An antibody Fv against a Chloroflexota copper-exporting ATPase

A phenylalanine sits on a beta strand with arginines nearby, presenting a hydrophobic ring in positively charged surroundings. It belongs to our target, a Cu2+-exporting, heavy metal translocating P-type ATPase from unclassified Chloroflexota, of which we may have just one domain. All structures and binding outcomes here are computed predictions, not measurements.

Target: MTRPITFIDLGVGGMTCDDCVVHVTEALESVPGVERATVDLESRSAVVEASPDVPAAALAAAVRATGQYNAFERRRRPASDG

Starting Fv: VH: EVQLVESGGGLVQPGGSLRLSCAASGFTISDYFMSWVRQAPGKGLEWVSLIFKDGYINYADSVKGRFIISRDNSKNTLYLQMNSLRAEDTAVYYCARTTDNGEDPVWGQGTTVTVSS VL: DIQLTQSPSFLSASVGDRVTITCRASQGISKYLAWYQQKPGKAPKLLIYGASKLQSGVPSRFSGSGSGTEFKLTISSLQPEDFATYYCQQTDFSLPITFGQGTRLEIK

Modelled complex:
Amino acid sequence: MTRPITFIDLGVGGMTCDDCVVHVTEALESVPGVERATVDLESRSAVVEASPDVPAAALAAAVRATGQYNAFERRRRPASDG
Amino acid sequence: EVQLVESGGGLVQPGGSLRLSCAASGFTISDYFMSWVRQAPGKGLEWVSLIFKDGYINYADSVKGRFIISRDNSKNTLYLQMNSLRAEDTAVYYCARTTDNGEDPVWGQGTTVTVSS
Amino acid sequence: DIQLTQSPSFLSASVGDRVTITCRASQGISKYLAWYQQKPGKAPKLLIYGASKLQSGVPSRFSGSGSGTEFKLTISSLQPEDFATYYCQQTDFSLPITFGQGTRLEIK
Repeated sequence: MTRPITFIDLGVGGMTCDDCVVHVTEALESVPGVERATVDLESRSAVVEASPDVPAAALAAAVRATGQYNAFERRRRPASDG
Repeated sequence: EVQLVESGGGLVQPGGSLRLSCAASGFTISDYFMSWVRQAPGKGLEWVSLIFKDGYINYADSVKGRFIISRDNSKNTLYLQMNSLRAEDTAVYYCARTTDNGEDPVWGQGTTVTVSS
Repeated sequence: DIQLTQSPSFLSASVGDRVTITCRASQGISKYLAWYQQKPGKAPKLLIYGASKLQSGVPSRFSGSGSGTEFKLTISSLQPEDFATYYCQQTDFSLPITFGQGTRLEIK
């Protein structure tokens, strides 16, 4: 049975280059329940496609655990059945 | 009307402790980034500590291990416990609310801490 | 750490002058920069956020521009109440949070 997908918008601090985008993407996608993370250097943002049960705090913690970056929830958009 | 009111400043000897309070009204502090910012006499603004909406805490290196930020959501109050105080901690301490884009910040009027023999 | 360097550190000007203050960031911060005004004995007051967006209630003679590493605050026609110290602040949420060292604007 396919679970609904929620879109979570995050702010991301401390990114300075394209390698930063890769590291943040990998950190976000390591969180169980994340389908995809799209990270944008210029806008200092990420859009995370995840099951509705994924806490924004878990996403933020994964980014912070890299030791170089910060993240925080901006908003969560409704789940969809894709 | 959104307001922050700091209290708890005073004169203290080096090595001493003080606890600052910041009472919030007109909004719920756990919905925002809350911070302490200080300003030494005749100097610029220096960020001290931040507590995120999710409870994550960060400190400036100059105060790490000595200062503790906290909040009591039932009293809608932000705190700064300052230990092992030094002369360079002498400043006006502001409590501030911020949003993720920096829009509509709220600042208190500040409370003065003087660390002197 | 993101260092913010303002120039000039001190500026003397007359009522009616156009004034420009520059803030340079040690790393690119896109448009995540705020400008504050502070008068003696008062808390800082936000003027500009997002590099160029005017905070509600701030006179339109204040404007901001720039992105990346260089930002400017412009006062198009200086008024007596504009004599103050001005600070830039990064709002990128790169920790630690940092401010510029300030620009004191005084009456000539």

Numbering is sequential along each chain; binder residues carry VH or VL, and the rest are the target's. That phenylalanine, Phe72, initially lies against VH Phe33, VH Phe52, VH Asp100 and VL Phe93, while binder aspartates pair with Arg44, Arg64 and Arg74. Each design is made from the best so far, the incumbent, and compared with it.

We begin with VH Y56F in CDR-H2, where the tyrosine rests against Arg64. The variant is predicted to keep its affinity, and the starting Fv remains the incumbent. Phenylalanine makes the same contact, so the hydroxyl seems dispensable.

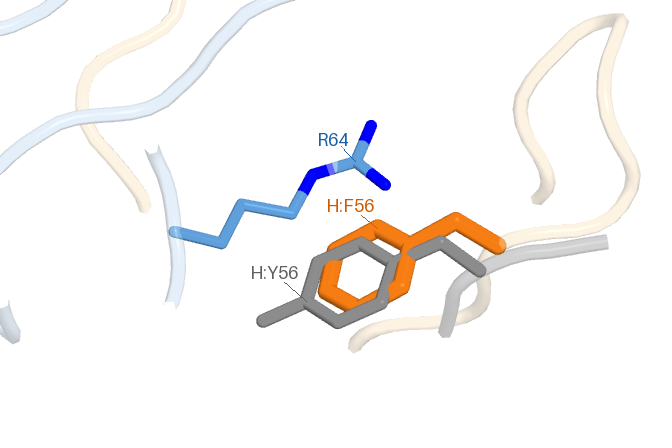
VH Y56F beside Arg64, with the old side chain gray, the new one orange and target residues blue. Throughout, dashed lines are the polar contacts of just the one model drawn; the text counts only contacts that most of the models share.

VH D54E/VL Y32E alters the aspartate paired with Arg64 and a CDR-L1 tyrosine that lies on Ser43 and Arg44, hydrogen bonding to the Ser43 backbone. The prediction is affinity-neutral, and neither substitution is kept. VH Glu54 preserves the salt bridge, while VL Glu32 finds no stable partner. New packing of VL Ser30 on Arg44 and VL Asp92 on Gly13 may compensate.

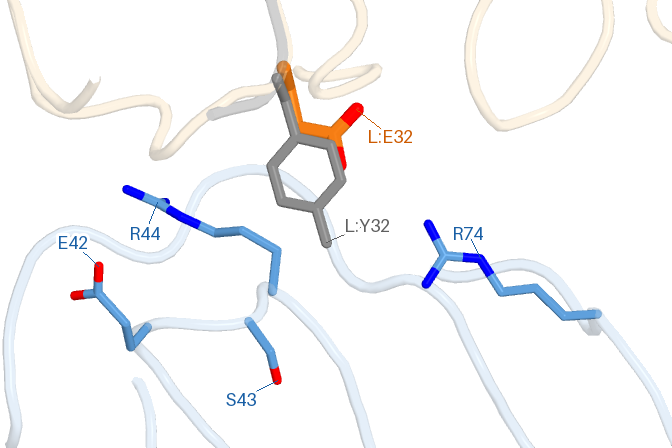
VL Y32E with Glu42, Ser43, Arg44 and Arg74.

VH F52L/VH D100G/VL F93L changes residues surrounding Phe72; both phenylalanines also contact Asn70, and the aspartate pairs with Arg74. The complex is expected to form less readily, so the incumbent stays. No reliable pose emerges, though smaller side chains plausibly cover Phe72 less well.

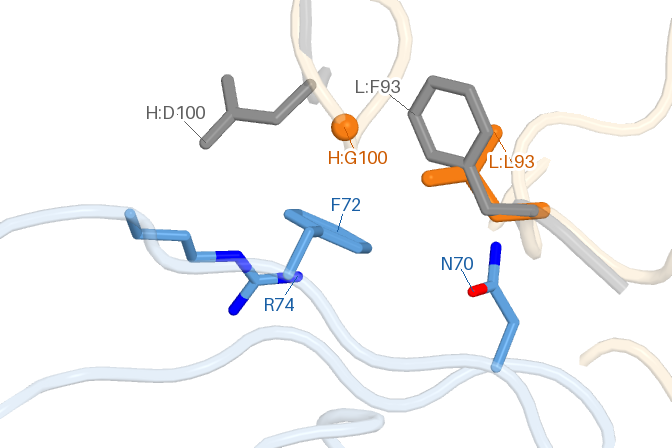
VL F93L and VH D100G with Asn70, Phe72 and Arg74.

VH F33W/VH Y56E/VL D92Y replaces a ring on Phe72, the ring on Arg64, and the CDR-L3 aspartate that holds Arg44 and the Gly14 backbone. This is a far weaker predicted binder than the incumbent and is dropped. Its placement is uncertain; losing the Arg44 salt bridge is one possible cause among several.

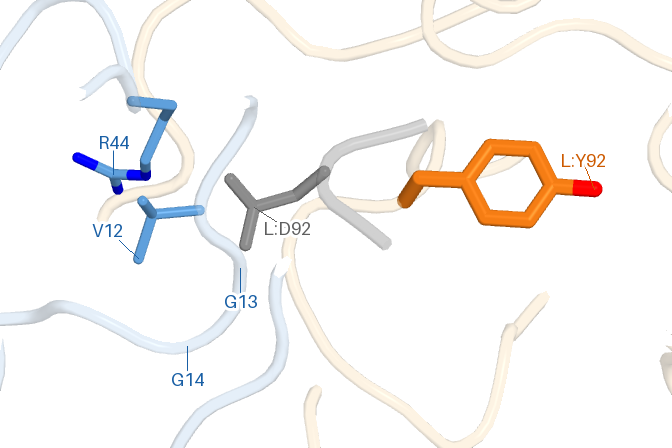
VL D92Y overlaid on the incumbent's pose, with Val12, Gly13, Gly14 and Arg44.

VH D100K/VL G28L/VL S30A reverses the charge facing Arg74 and alters CDR-L1, where the glycine backbone bonds to Arg44 and the serine to the Glu42 backbone. The variant loses a great deal of predicted affinity and is set aside. Repulsion between lysine and Arg74 is a reasonable suspect, but there is no dependable pose to check.

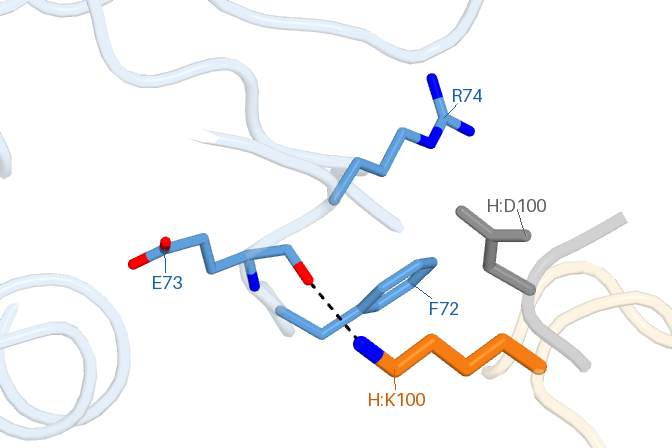
VH D100K with Phe72, Glu73 and Arg74.

VH Y56F/VL S30G revisits the ring on Arg64 and removes the serine side chain bonded to Glu42. The pair is computed to be affinity-neutral, leaving the incumbent in place. VL Gly30 only grazes Arg44, and VH Asp100 gains packing on Arg74. The Glu42 hydrogen bond appears expendable.

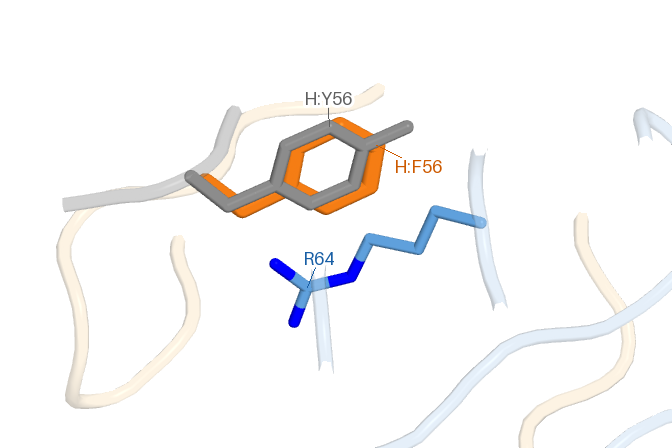
VH Y56F with Arg64.

VH Y56S/VH D100E/VL D92F changes partners of Arg64, Arg74 and Arg44, respectively. With these substitutions the modelled complex forms far less readily, and none is kept. The pose is unresolved, but an acid facing Arg44 and the ring on Arg64 have again gone together, and either could matter.

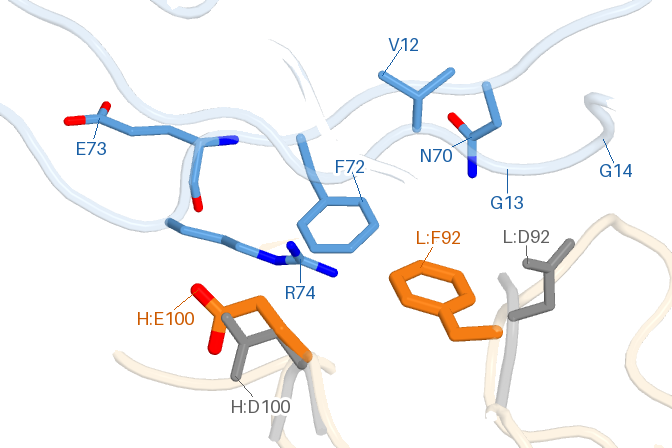
VL D92F and VH D100E overlaid on the incumbent's pose, with Val12 to Gly14, Asn70 and Phe72 to Arg74.

VH F52L/VH Y56F/VH D100Y alters the ring on Asn70 and Phe72, the ring on Arg64, and the acid at Arg74. The result is a weaker predicted binder, and the incumbent stands. The model cannot place it with confidence. Since VH Y56F alone is neutral, suspicion falls on the other substitutions.

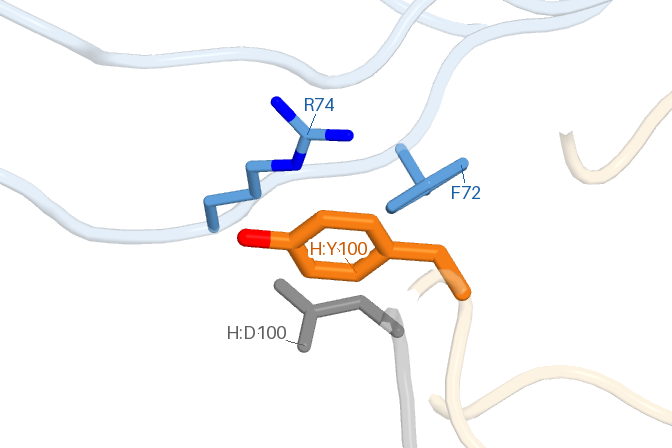
VH D100Y overlaid on the incumbent's pose, with Phe72 and Arg74.

VH K53L/VL S94T changes a CDR-H2 lysine that just brushes Glu73 and a CDR-L3 serine that skims Gly13 and Gly14. The variant gains a great deal of predicted affinity and becomes the incumbent. VH Leu53 lies against Glu73, Arg75 and Arg76, its backbone bonding to Arg76, while VL Thr94 packs against Gly14 and bonds to its backbone. Removing a positive charge beside an arginine-rich loop probably helps, although the credit cannot be divided.

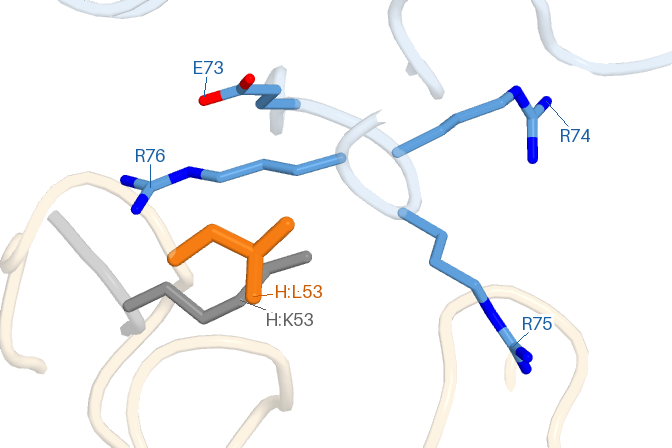
VH K53L with Glu73, Arg74, Arg75 and Arg76.

VL Y32F/F93I/T94W alters the residues hydrogen bonded to Ser43, Asn70 and Gly14, respectively. The set is predicted to be strongly affinity-reducing and is discarded. Those bonds vanish and the pose shifts, with VL Trp94 spreading over Gly13, Gly14 and Gln68 to Asn70. The indole may win these contacts by displacing the Fv.

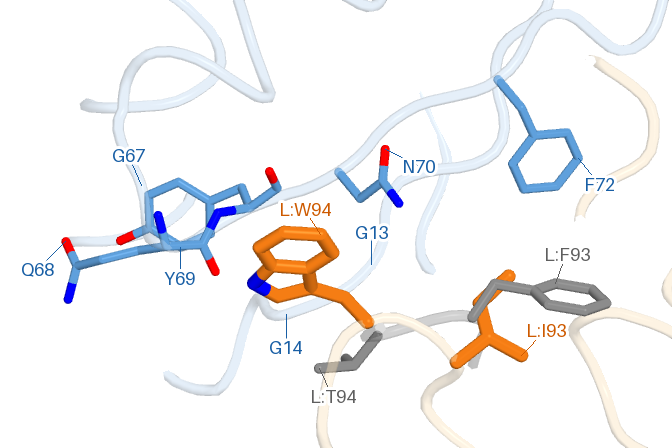
VL T94W and VL F93I with Gly13, Gly14, Gly67 to Asn70 and Phe72.

VL G28N/S30Y/D92T replaces the glycine bonded to Arg44, the serine bonded to Glu42, and the aspartate linking Arg44 and Gly14. The complex is predicted to form far less readily, so the incumbent holds. VL Asn28 has no lasting contact, VL Tyr30 leans on Leu41 and Glu42, and VL Thr92 bonds to Arg44 through its backbone. New backbone bonds may be a poor exchange for the salt bridge.

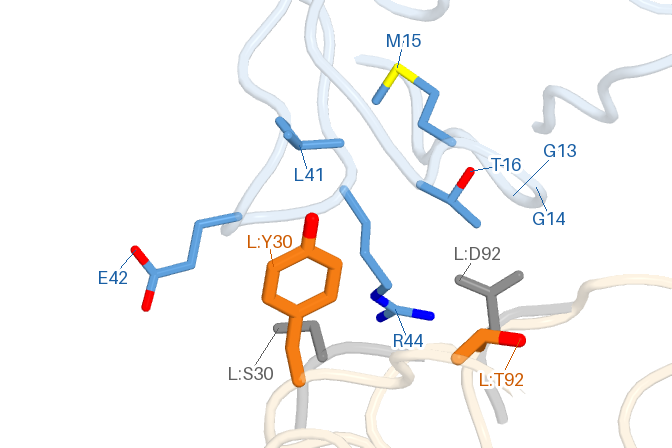
VL D92T and VL S30Y with Gly13 to Thr16, Leu41, Glu42 and Arg44.

VH D100S replaces the CDR-H3 aspartate that touches Phe72 and pairs with Arg74. This is a stronger predicted binder and takes over as incumbent. Serine still packs against both residues and now bonds to the Arg74 backbone; VL Tyr32 also reaches Arg74, and the VH Ser30 backbone bonds to Arg76. A small hydrogen bond donor apparently suits this spot better than a charge.

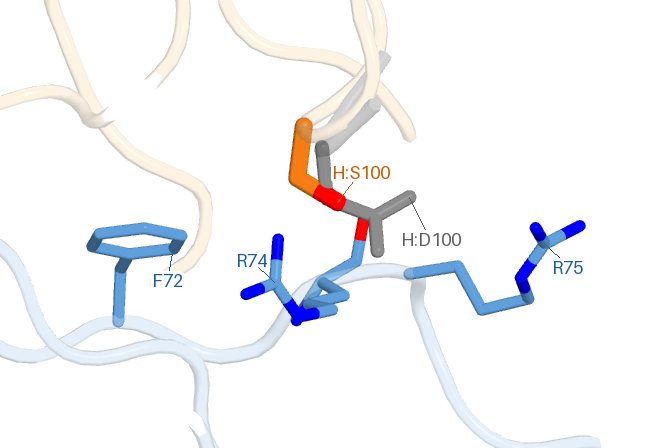
VH D100S with Phe72, Arg74 and Arg75.

VH Y56N/VL S30Y/VL T94I changes the ring on Arg64, the serine at Glu42 and Arg44, and the threonine on Gly14. Predicted affinity falls sharply, and the design is dropped. No trustworthy pose explains why, though both designs with VL Tyr30 fare badly.

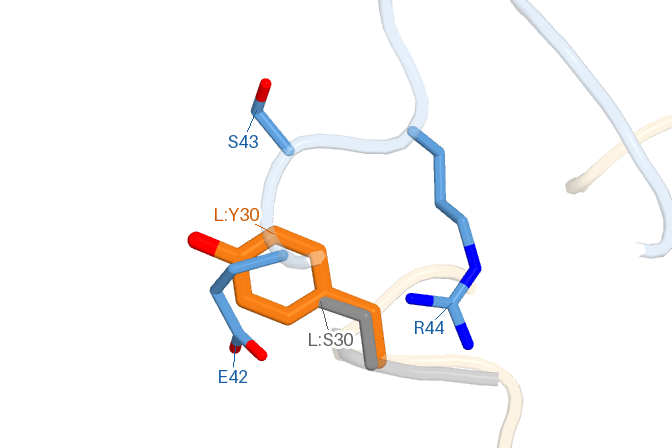
VL S30Y overlaid on the incumbent's pose, with Glu42, Ser43 and Arg44.

VL F93P/T94G/P96T reworks CDR-L3, where the phenylalanine contacts Phe72 and Asn70, the threonine holds Gly14, and the proline has no regular partner. The combination is computed to be affinity-enhancing and becomes the incumbent. VL Pro93 still meets Phe72, VL Gly94 only skims the surface, and VL Thr96 remains unengaged. The bonds to Asn70 and Gly14 go, but VH Phe33 reaches Arg74, VH Tyr56 reaches Asn70, and the VL Ile29 backbone bonds to Arg44. Local contacts do not explain the gain; a better loop shape might.

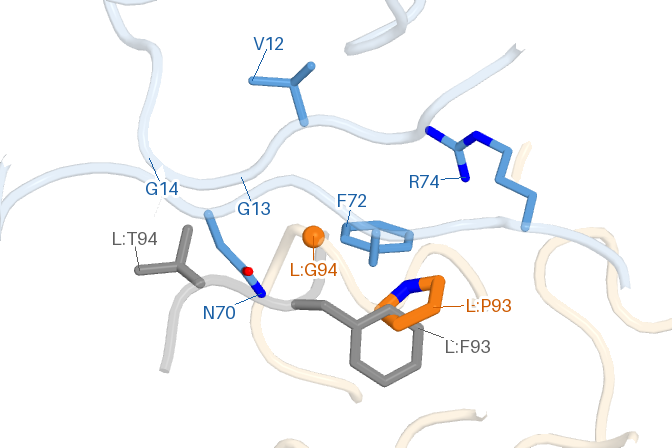
VL F93P and VL T94G with Val12 to Gly14, Asn70, Phe72 and Arg74.

VL G94P replaces the glycine lying lightly over Val12 to Gly14 and Phe72. The modelled complex forms far less readily, and glycine stays. Proline presses on Gly11, Val12, Ala71 and Phe72, the pose shifts, and VH loses contacts with Arg74 and Arg76. This position probably needs a small residue with some backbone freedom.

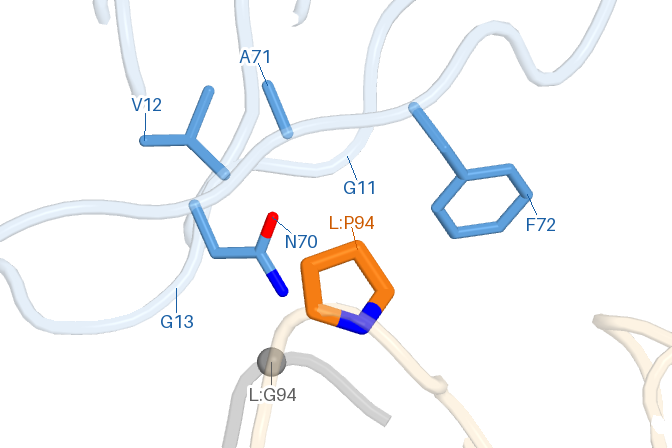
VL G94P with Gly11 to Gly13 and Asn70 to Phe72.

The best design overall carries VH K53L/D100S and VL F93P/S94G/P96T. It is predicted to bind far better than the starting Fv, with a confidently modelled interface.

Final Fv: VH: EVQLVESGGGLVQPGGSLRLSCAASGFTISDYFMSWVRQAPGKGLEWVSLIFLDGYINYADSVKGRFIISRDNSKNTLYLQMNSLRAEDTAVYYCARTTSNGEDPVWGQGTTVTVSS VL: DIQLTQSPSFLSASVGDRVTITCRASQGISKYLAWYQQKPGKAPKLLIYGASKLQSGVPSRFSGSGSGTEFKLTISSLQPEDFATYYCQQTDPGLTITFGQGTRLEIK

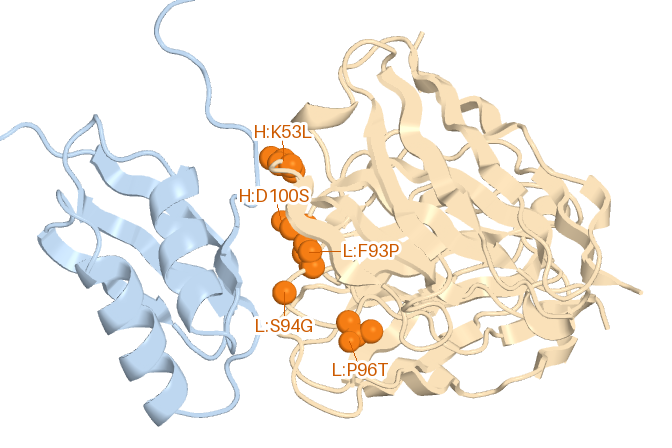
The final complex, with the target pale blue, the binder pale orange and side chains that differ from the start as orange spheres.

The predictions favor a hydrophobic cover for Phe72, here VH Phe33, VH Phe52 and VL Pro93, with acids meeting the surrounding arginines: VH Asp31 at Arg76, VH Asp54 at Arg64, and VL Asp92 at Arg44 and Arg74. They also favor an aromatic ring at VH 56, leucine at VH 53 against Arg75 and Arg76, serine at VH 100 for the Arg74 backbone, and a small residue at VL 94. The clearest thing to avoid is proline at VL 94. Less certainly, because these were tested only in combination, avoid removing the acid at VL 92, shrinking VH 52, putting bulk at VL 30 or VL 94, or placing lysine beside the arginine-rich loop.